# Fitting a helical minibinder to BolA

A tyrosine sits on a helix of BolA, a DNA-binding transcriptional regulator from a Porticoccaceae bacterium, offering both an aromatic face and a hydrogen-bonding hydroxyl. That tyrosine and its surroundings were the site for an 85-residue minibinder. All structures and binding outcomes here are computational predictions from modelled interfaces, not measurements.

Target sequence: MKEPVKNKIVERLTEEFNPDFLEVINESSSHSVPLGSESHFKVILVSESFVGLNLVQRHRRVYSALSHEMENQIHALTMQTLAPKEWEDQGLKIHNSPVCLSEKV

Starting binder: NSKRRRRYRKVLKKMKRLRRKLSKNDNPEYIDLAEALNEPFEDLEEIEEIYEDDDDEEEFDESIEFIEERIEFMSKYVESQEKKQ

This is the structural model for those sequences.
Amino acid sequence: MKEPVKNKIVERLTEEFNPDFLEVINESSSHSVPLGSESHFKVILVSESFVGLNLVQRHRRVYSALSHEMENQIHALTMQTLAPKEWEDQGLKIHNSPVCLSEKV
Amino acid sequence: NSKRRRRYRKVLKKMKRLRRKLSKNDNPEYIDLAEALNEPFEDLEEIEEIYEDDDDEEEFDESIEFIEERIEFMSKYVESQEKKQ
Repeated sequence: MKEPVKNKIVERLTEEFNPDFLEVINESSSHSVPLGSESHFKVILVSESFVGLNLVQRHRRVYSALSHEMENQIHALTMQTLAPKEWEDQGLKIHNSPVCLSEKV
Repeated sequence: NSKRRRRYRKVLKKMKRLRRKLSKNDNPEYIDLAEALNEPFEDLEEIEEIYEDDDDEEEFDESIEFIEERIEFMSKYVESQEKKQ
């Protein structure tokens, strides 16, 4: 089993959130820690479960879903937690919004 | 609401101390932990907005408690790493 902690995170978040998009990145430094370390992660999670929740409420749910891994293996976790509409708007508005450029100029 | 403002400031102070401690150490893992600390800072900023809205006192209490627990966990982990040396 390669990357057992990453695979467990994927399993837990999939079960809890049934996400539209999930990316789990092992950010443990290959330069600064033993090879194969799985202690530092970034998560991008898009789920209908986040509709109506603020950021802290979303983060609390993710930490709760990963409570075993947080106690035993994960030392650093960062996350981006979005509702599907927020994810769609972020992609569309950021790339198709020239108004922000004109305000700067 | 002065109690919540004091609790908020106390957490912020703890987080700033932890960030300075991580910054003074050349340990590469501490660089990663310092980056991970950015998320609790963002959460704390969000609940400051909730604090200004008096309708959500219970939500503030639950949120600040969550942030406190995360900072305590990180602090204990950092202490354990210092003892390994």

The tyrosine, Y63, shares its helix with the target's L55, V56, H59 and R60, and nearby strands carry H40 and A76 through M79. The binder met this surface with its second and third helices. Each candidate was built from, and compared with, the best design so far, the incumbent.

## The strand edge and the third helix

The first candidate was L33S/E39Y/E62Q. The binder's L33 had grazed the target's H75 and A76, E39 had rested against H59, T78 and M79, and E62 had formed a salt bridge with R60. The calculation disfavored it. S33 made no lasting contact, Y39 kept only H59, and Q62 hydrogen-bonded to R60. The binder also shifted, perhaps because its hold on the strand had loosened.

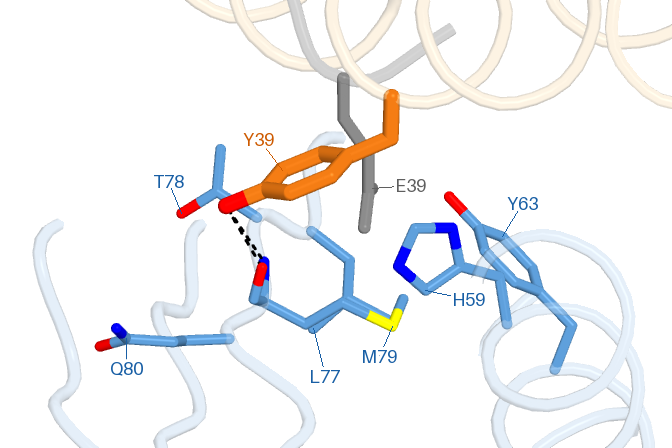
E39Y near the target's H59, T78 and M79, with the old side chain gray, the new one orange and target residues blue. Only one of the repeated predictions is pictured each time, with dashes for its possible hydrogen bonds; the discussion ignores those that don't recur across predictions.

E39L/E46D changed the same glutamate along with the binder's E46, which had lain against the target's N54 and L55 and hydrogen-bonded to the backbone of L55 and V56. Predicted binding fell sharply. The model could not place this binder with confidence, leaving no contacts to explain why.

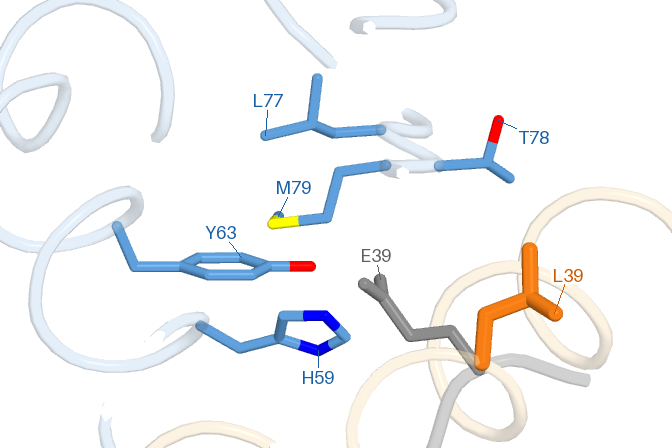
E39L beside the target's H59, T78 and M79.

E39K/E59D/E62Q revisited E39 and E62 and shortened the binder's E59, a hydrogen-bond partner of the target's N54 and Q57. The calculation was indifferent. K39 touched T78, Q62 hydrogen-bonded to R60, and D59 bonded to Q57 while taking over the salt bridge to R60. That handover may have compensated, and glutamate at 39 appeared dispensable here.

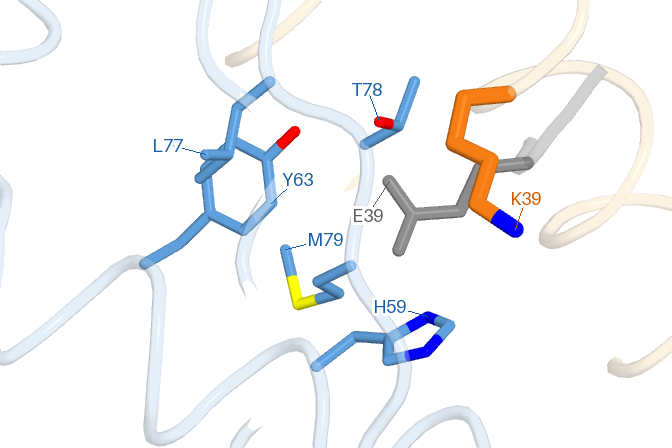
E39K with the target's H59, T78 and M79.

In S63N/F73K, the binder's serine had touched the target's V56 and its phenylalanine had leaned on E71. The pair was predicted to boost binding and became the incumbent. N63 kept V56 and added a hydrogen bond to R60, while K73 bonded to the backbone of M70 and I74. Lysine plausibly suits exposed carbonyls near an acid better than a phenyl ring does, though either change could have been responsible.

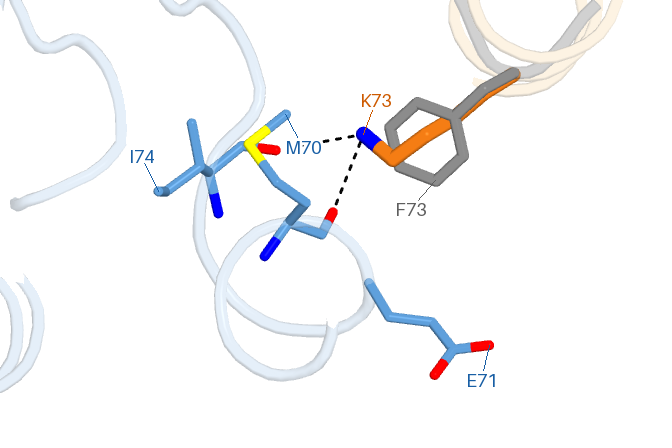
F73K by the target's M70, E71 and I74.

## The histidine patch and the central helix

E29L/E62W replaced two binder glutamates, one lying against the target's H40 and the other paired with R60. By the model, this candidate was less likely to bind. L29 scarcely reached H40, and W62 lay against R60. Losing the salt bridge with no replacement may have been the cost.

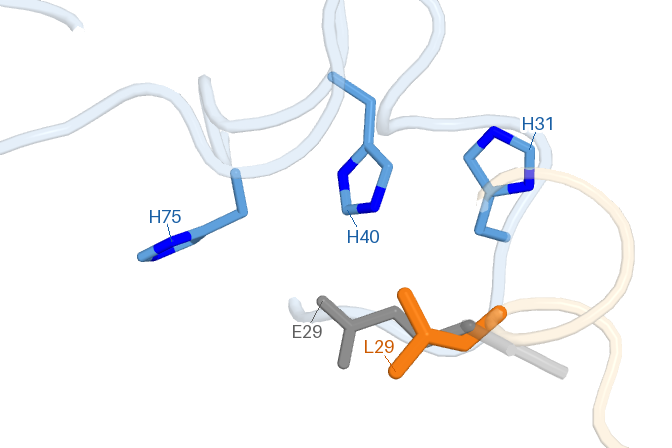
E29L near the target's H31, H40 and H75.

Next came E59N/R70W, where the binder's E59 had hydrogen-bonded to the target's Q57 and R70 had lain against Y63. The calculation strongly disfavored it. N59 all but lost Q57, while W70 both touched and hydrogen-bonded to Y63. These contacts do not account for so large a drop.

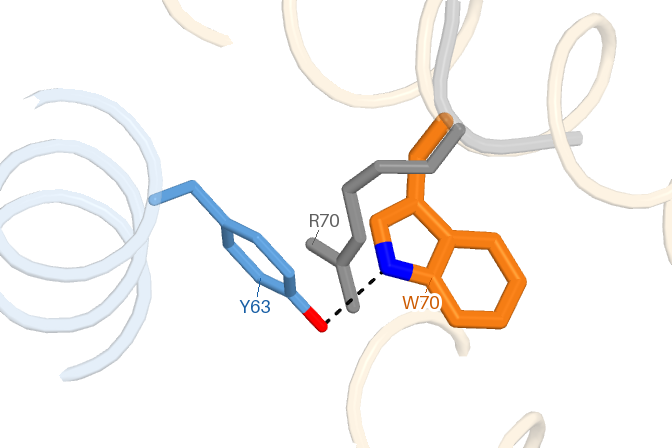
R70W beside the target's Y63.

E29M/D32E/D43V altered three binder acids. E29 and D32 had touched the target's H40, with D32 also bonded to H31, and D43 had contacted V56 and hydrogen-bonded to H59. The set was predicted to diminish binding. M29 stayed on H40 and V43 met L55, V56 and H59, but E32 sat near the target's negative E27. Repulsion and lost hydrogen bonds may have outweighed the added nonpolar contact.

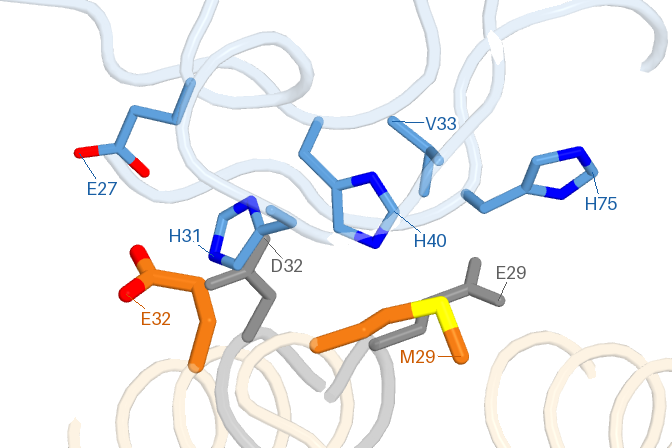
D32E and E29M among the target's E27, H31 and H40.

## Around the tyrosine

D54T/E69Y changed two binder residues that had no stable contact with the target. The calculation favored it, and both changes were carried forward. T54, in a loop, still touched nothing, but Y69 reached the target's Y63 and hydrogen-bonded to E71. Trading an acid for a hydrogen-bond donor near E71 is the more visible explanation, although it was not tested alone.

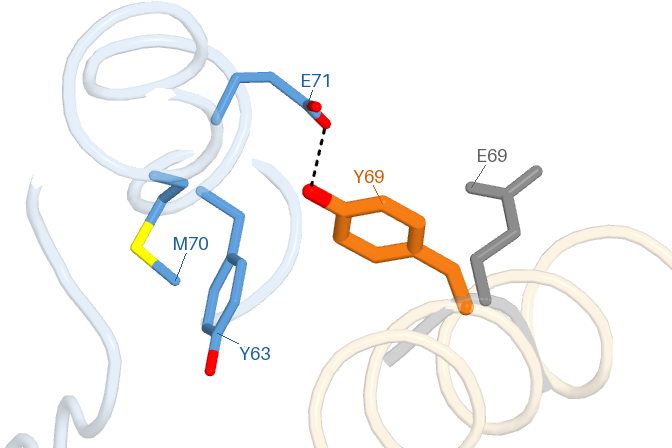
E69Y with the target's Y63, M70 and E71.

A36Q/P40F/D43L reworked the binder's second helix. A36 had only brushed the target's A76 and T78, P40 had made no lasting contact, and D43 had sat against V56 and H59, bonding to the latter. The model judged this candidate more likely to bind, making it the incumbent.

Q36 lay along A76 and L77 and hydrogen-bonded to Y63 and the L77 backbone. F40 met Y63, which Y69 no longer touched, and L43 covered L55, V56 and H59. The larger side chains probably filled the interface better, and removing a proline may have steadied the helix. Valine at 43 had reached the same partners in a disfavored candidate, so those contacts alone were no guarantee.

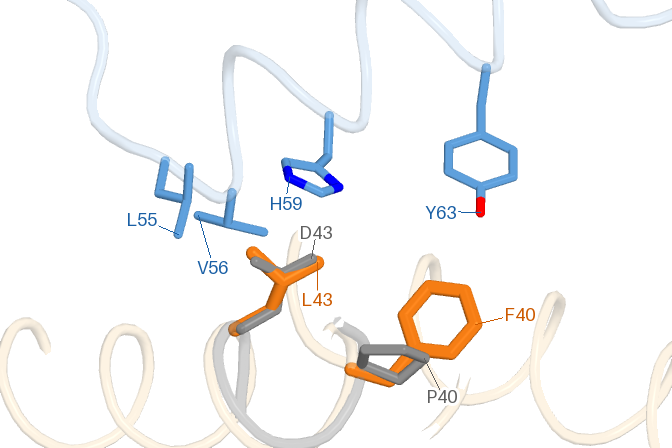
D43L and P40F facing the target's L55, V56, H59 and Y63.

In E46V/R70Y/E72D, the binder's E46 had bonded to the backbone of the target's L55 and V56, R70 had touched Y63 and paired with E71, and E72 had no partner. Predicted binding was essentially unchanged. V46 met N54 and V56, Y70 met Y63 and M70, and D72 stayed clear. New packing may have offset the lost polar contacts, which included a salt bridge from K73 to E71.

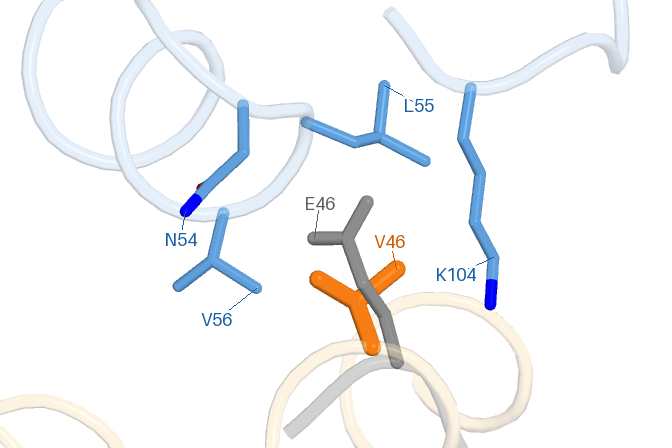
E46V near the target's N54, L55 and V56.

F40L/L43Q replaced the binder's ring against the target's Y63 and its leucine over L55, V56 and H59. This was predicted to diminish binding greatly. L40 made no stable contact, Q43 bonded to H59 and touched V56 but lost L55, and Q36 lost its bond to Y63. Together, positions 40 and 43 seemed to supply nonpolar packing that a hydrogen bond could not replace.

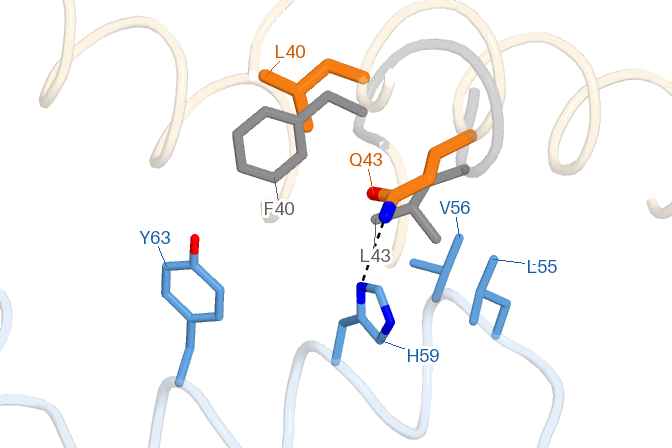
L43Q and F40L opposite the target's L55, V56, H59 and Y63.

## The margins and the flanking helix

E29I/R70Y removed the binder's E29 hydrogen bond to the target's H40 and the arginine that contacted Y63 and E71. The calculation had no clear preference. I29 found V33, and Y70 again lay on Y63 and M70, suggesting that both positions could trade polar contacts for packing.

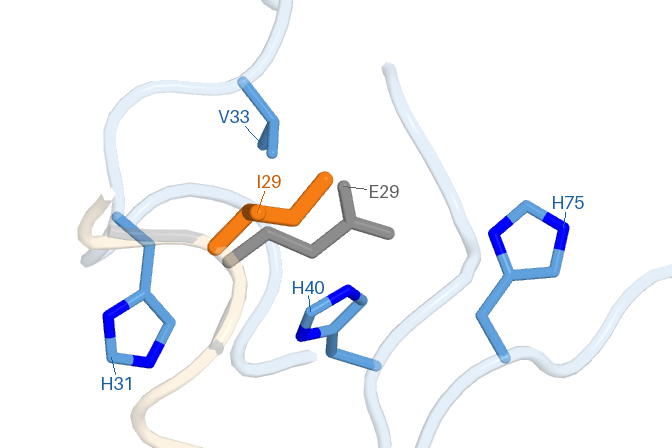
E29I among the target's H31, V33 and H40.

E29I/E35A combined the same change at 29 with removal of a binder acid close to the target's E27. The candidate was about as likely to bind, by the model. I29 now rested on H40, and A35 grazed T78. Relieving this like-charge pairing brought no evident net gain.

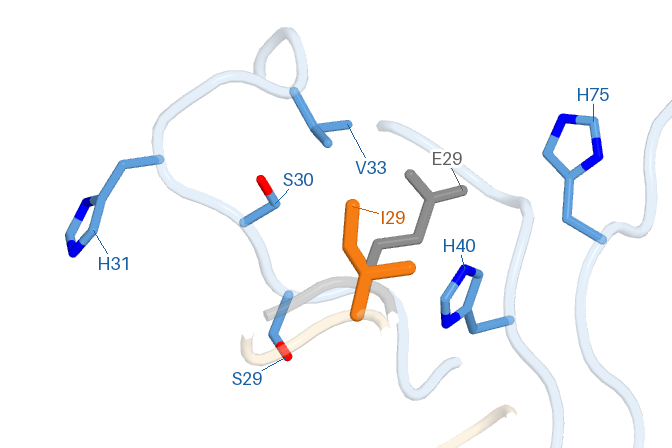
E29I with the target's H31, H40 and H75.

In L22F/I47A/Q81E, only the binder's I47 had touched the target, at V56. Predicted binding held level. A47 barely reached V56, and F22 and E81 stayed off the interface. E46 picked up contact with V56, possibly compensating.

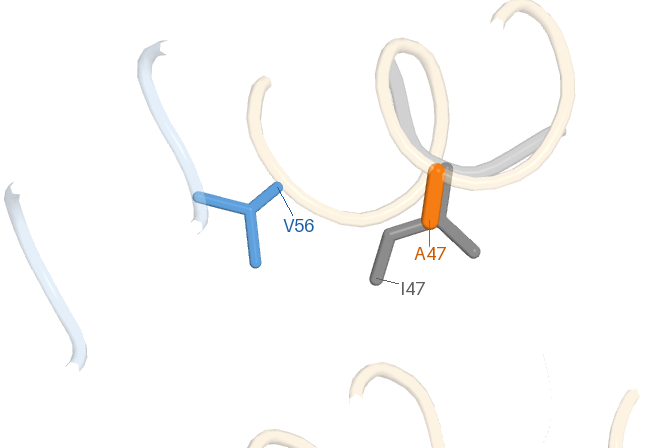
I47A beside the target's V56.

N63Y/Y69W/Y77S changed three hydrogen-bonding binder residues: N63 had bonded to the target's R60 and touched V56, Y69 had bonded to E71, and Y77 had bonded to and rested on H75. By the model, it was far less likely to bind. The new tyrosine at 63 kept V56 and bonded to Q57, but W69 and S77 held no contacts, and Q36 lost the target's Y63. Releasing several anchors together probably unsettled the interface.

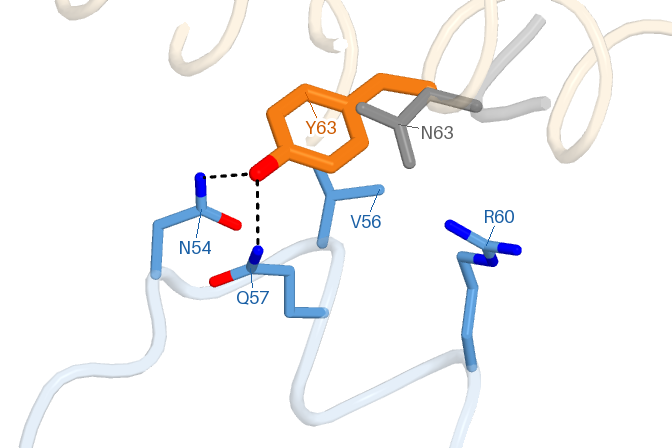
N63Y near the target's V56, Q57 and R60.

E79K/S80E altered two binder positions without stable target contacts. The calculation neither favored nor disfavored it. The new residues also stayed clear, which likely explains the result, though E29 lost its hydrogen bond to H40.

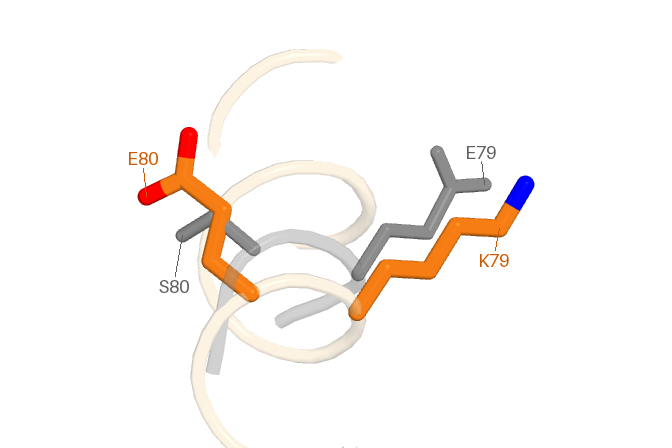
E79K and S80E, with no target residue close enough to draw.

## What BolA asks of a binder

The best design carried A36Q/P40F/D43L/D54T/S63N/E69Y/F73K. Its interface was modelled with confidence, and the calculation strongly favored it over the start.

Final binder: NSKRRRRYRKVLKKMKRLRRKLSKNDNPEYIDLAEQLNEFFELLEEIEEIYEDTDDEEEFDENIEFIEYRIEKMSKYVESQEKKQ

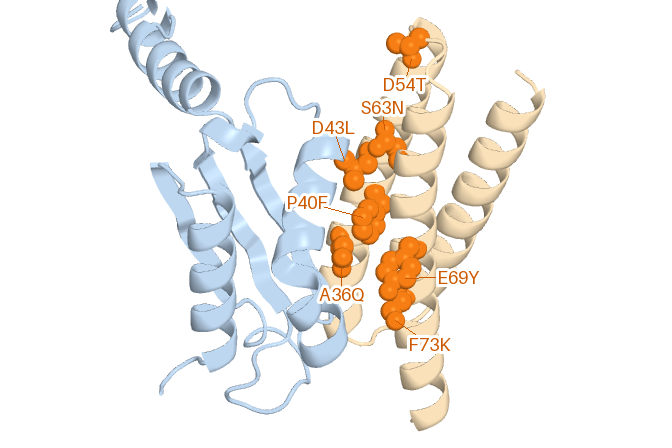
The final complex, with the target pale blue, the binder pale orange and side chains that differ from the start as orange spheres.

The predictions favored a nonpolar center on the binder: an aromatic ring at 40 against the target's Y63, and leucine at 43 over L55, V56 and H59, with the original F66 alongside. Around it they favored hydrogen-bonding side chains: glutamine at 36 for Y63 and the strand backbone, asparagine at 63 and an acid nearby for R60, and tyrosines at 69 and 77 for E71 and H75. Lysine at 73 suited the E71 region, though its salt bridge was expendable. Changes came in groups, so these individual roles remain inferences.

Binder positions 29, 35, 39, 46, 47 and 70 each tolerated some substitution. The predictions argued against shrinking 40 while making 43 polar, combining leucine at 39 with aspartate at 46 or asparagine at 59 with tryptophan at 70, and stripping several of the third helix's hydrogen bonds at once. More tentatively, they discouraged lengthening the acid at 32 near the target's E27 or leaving R60 without an acidic partner.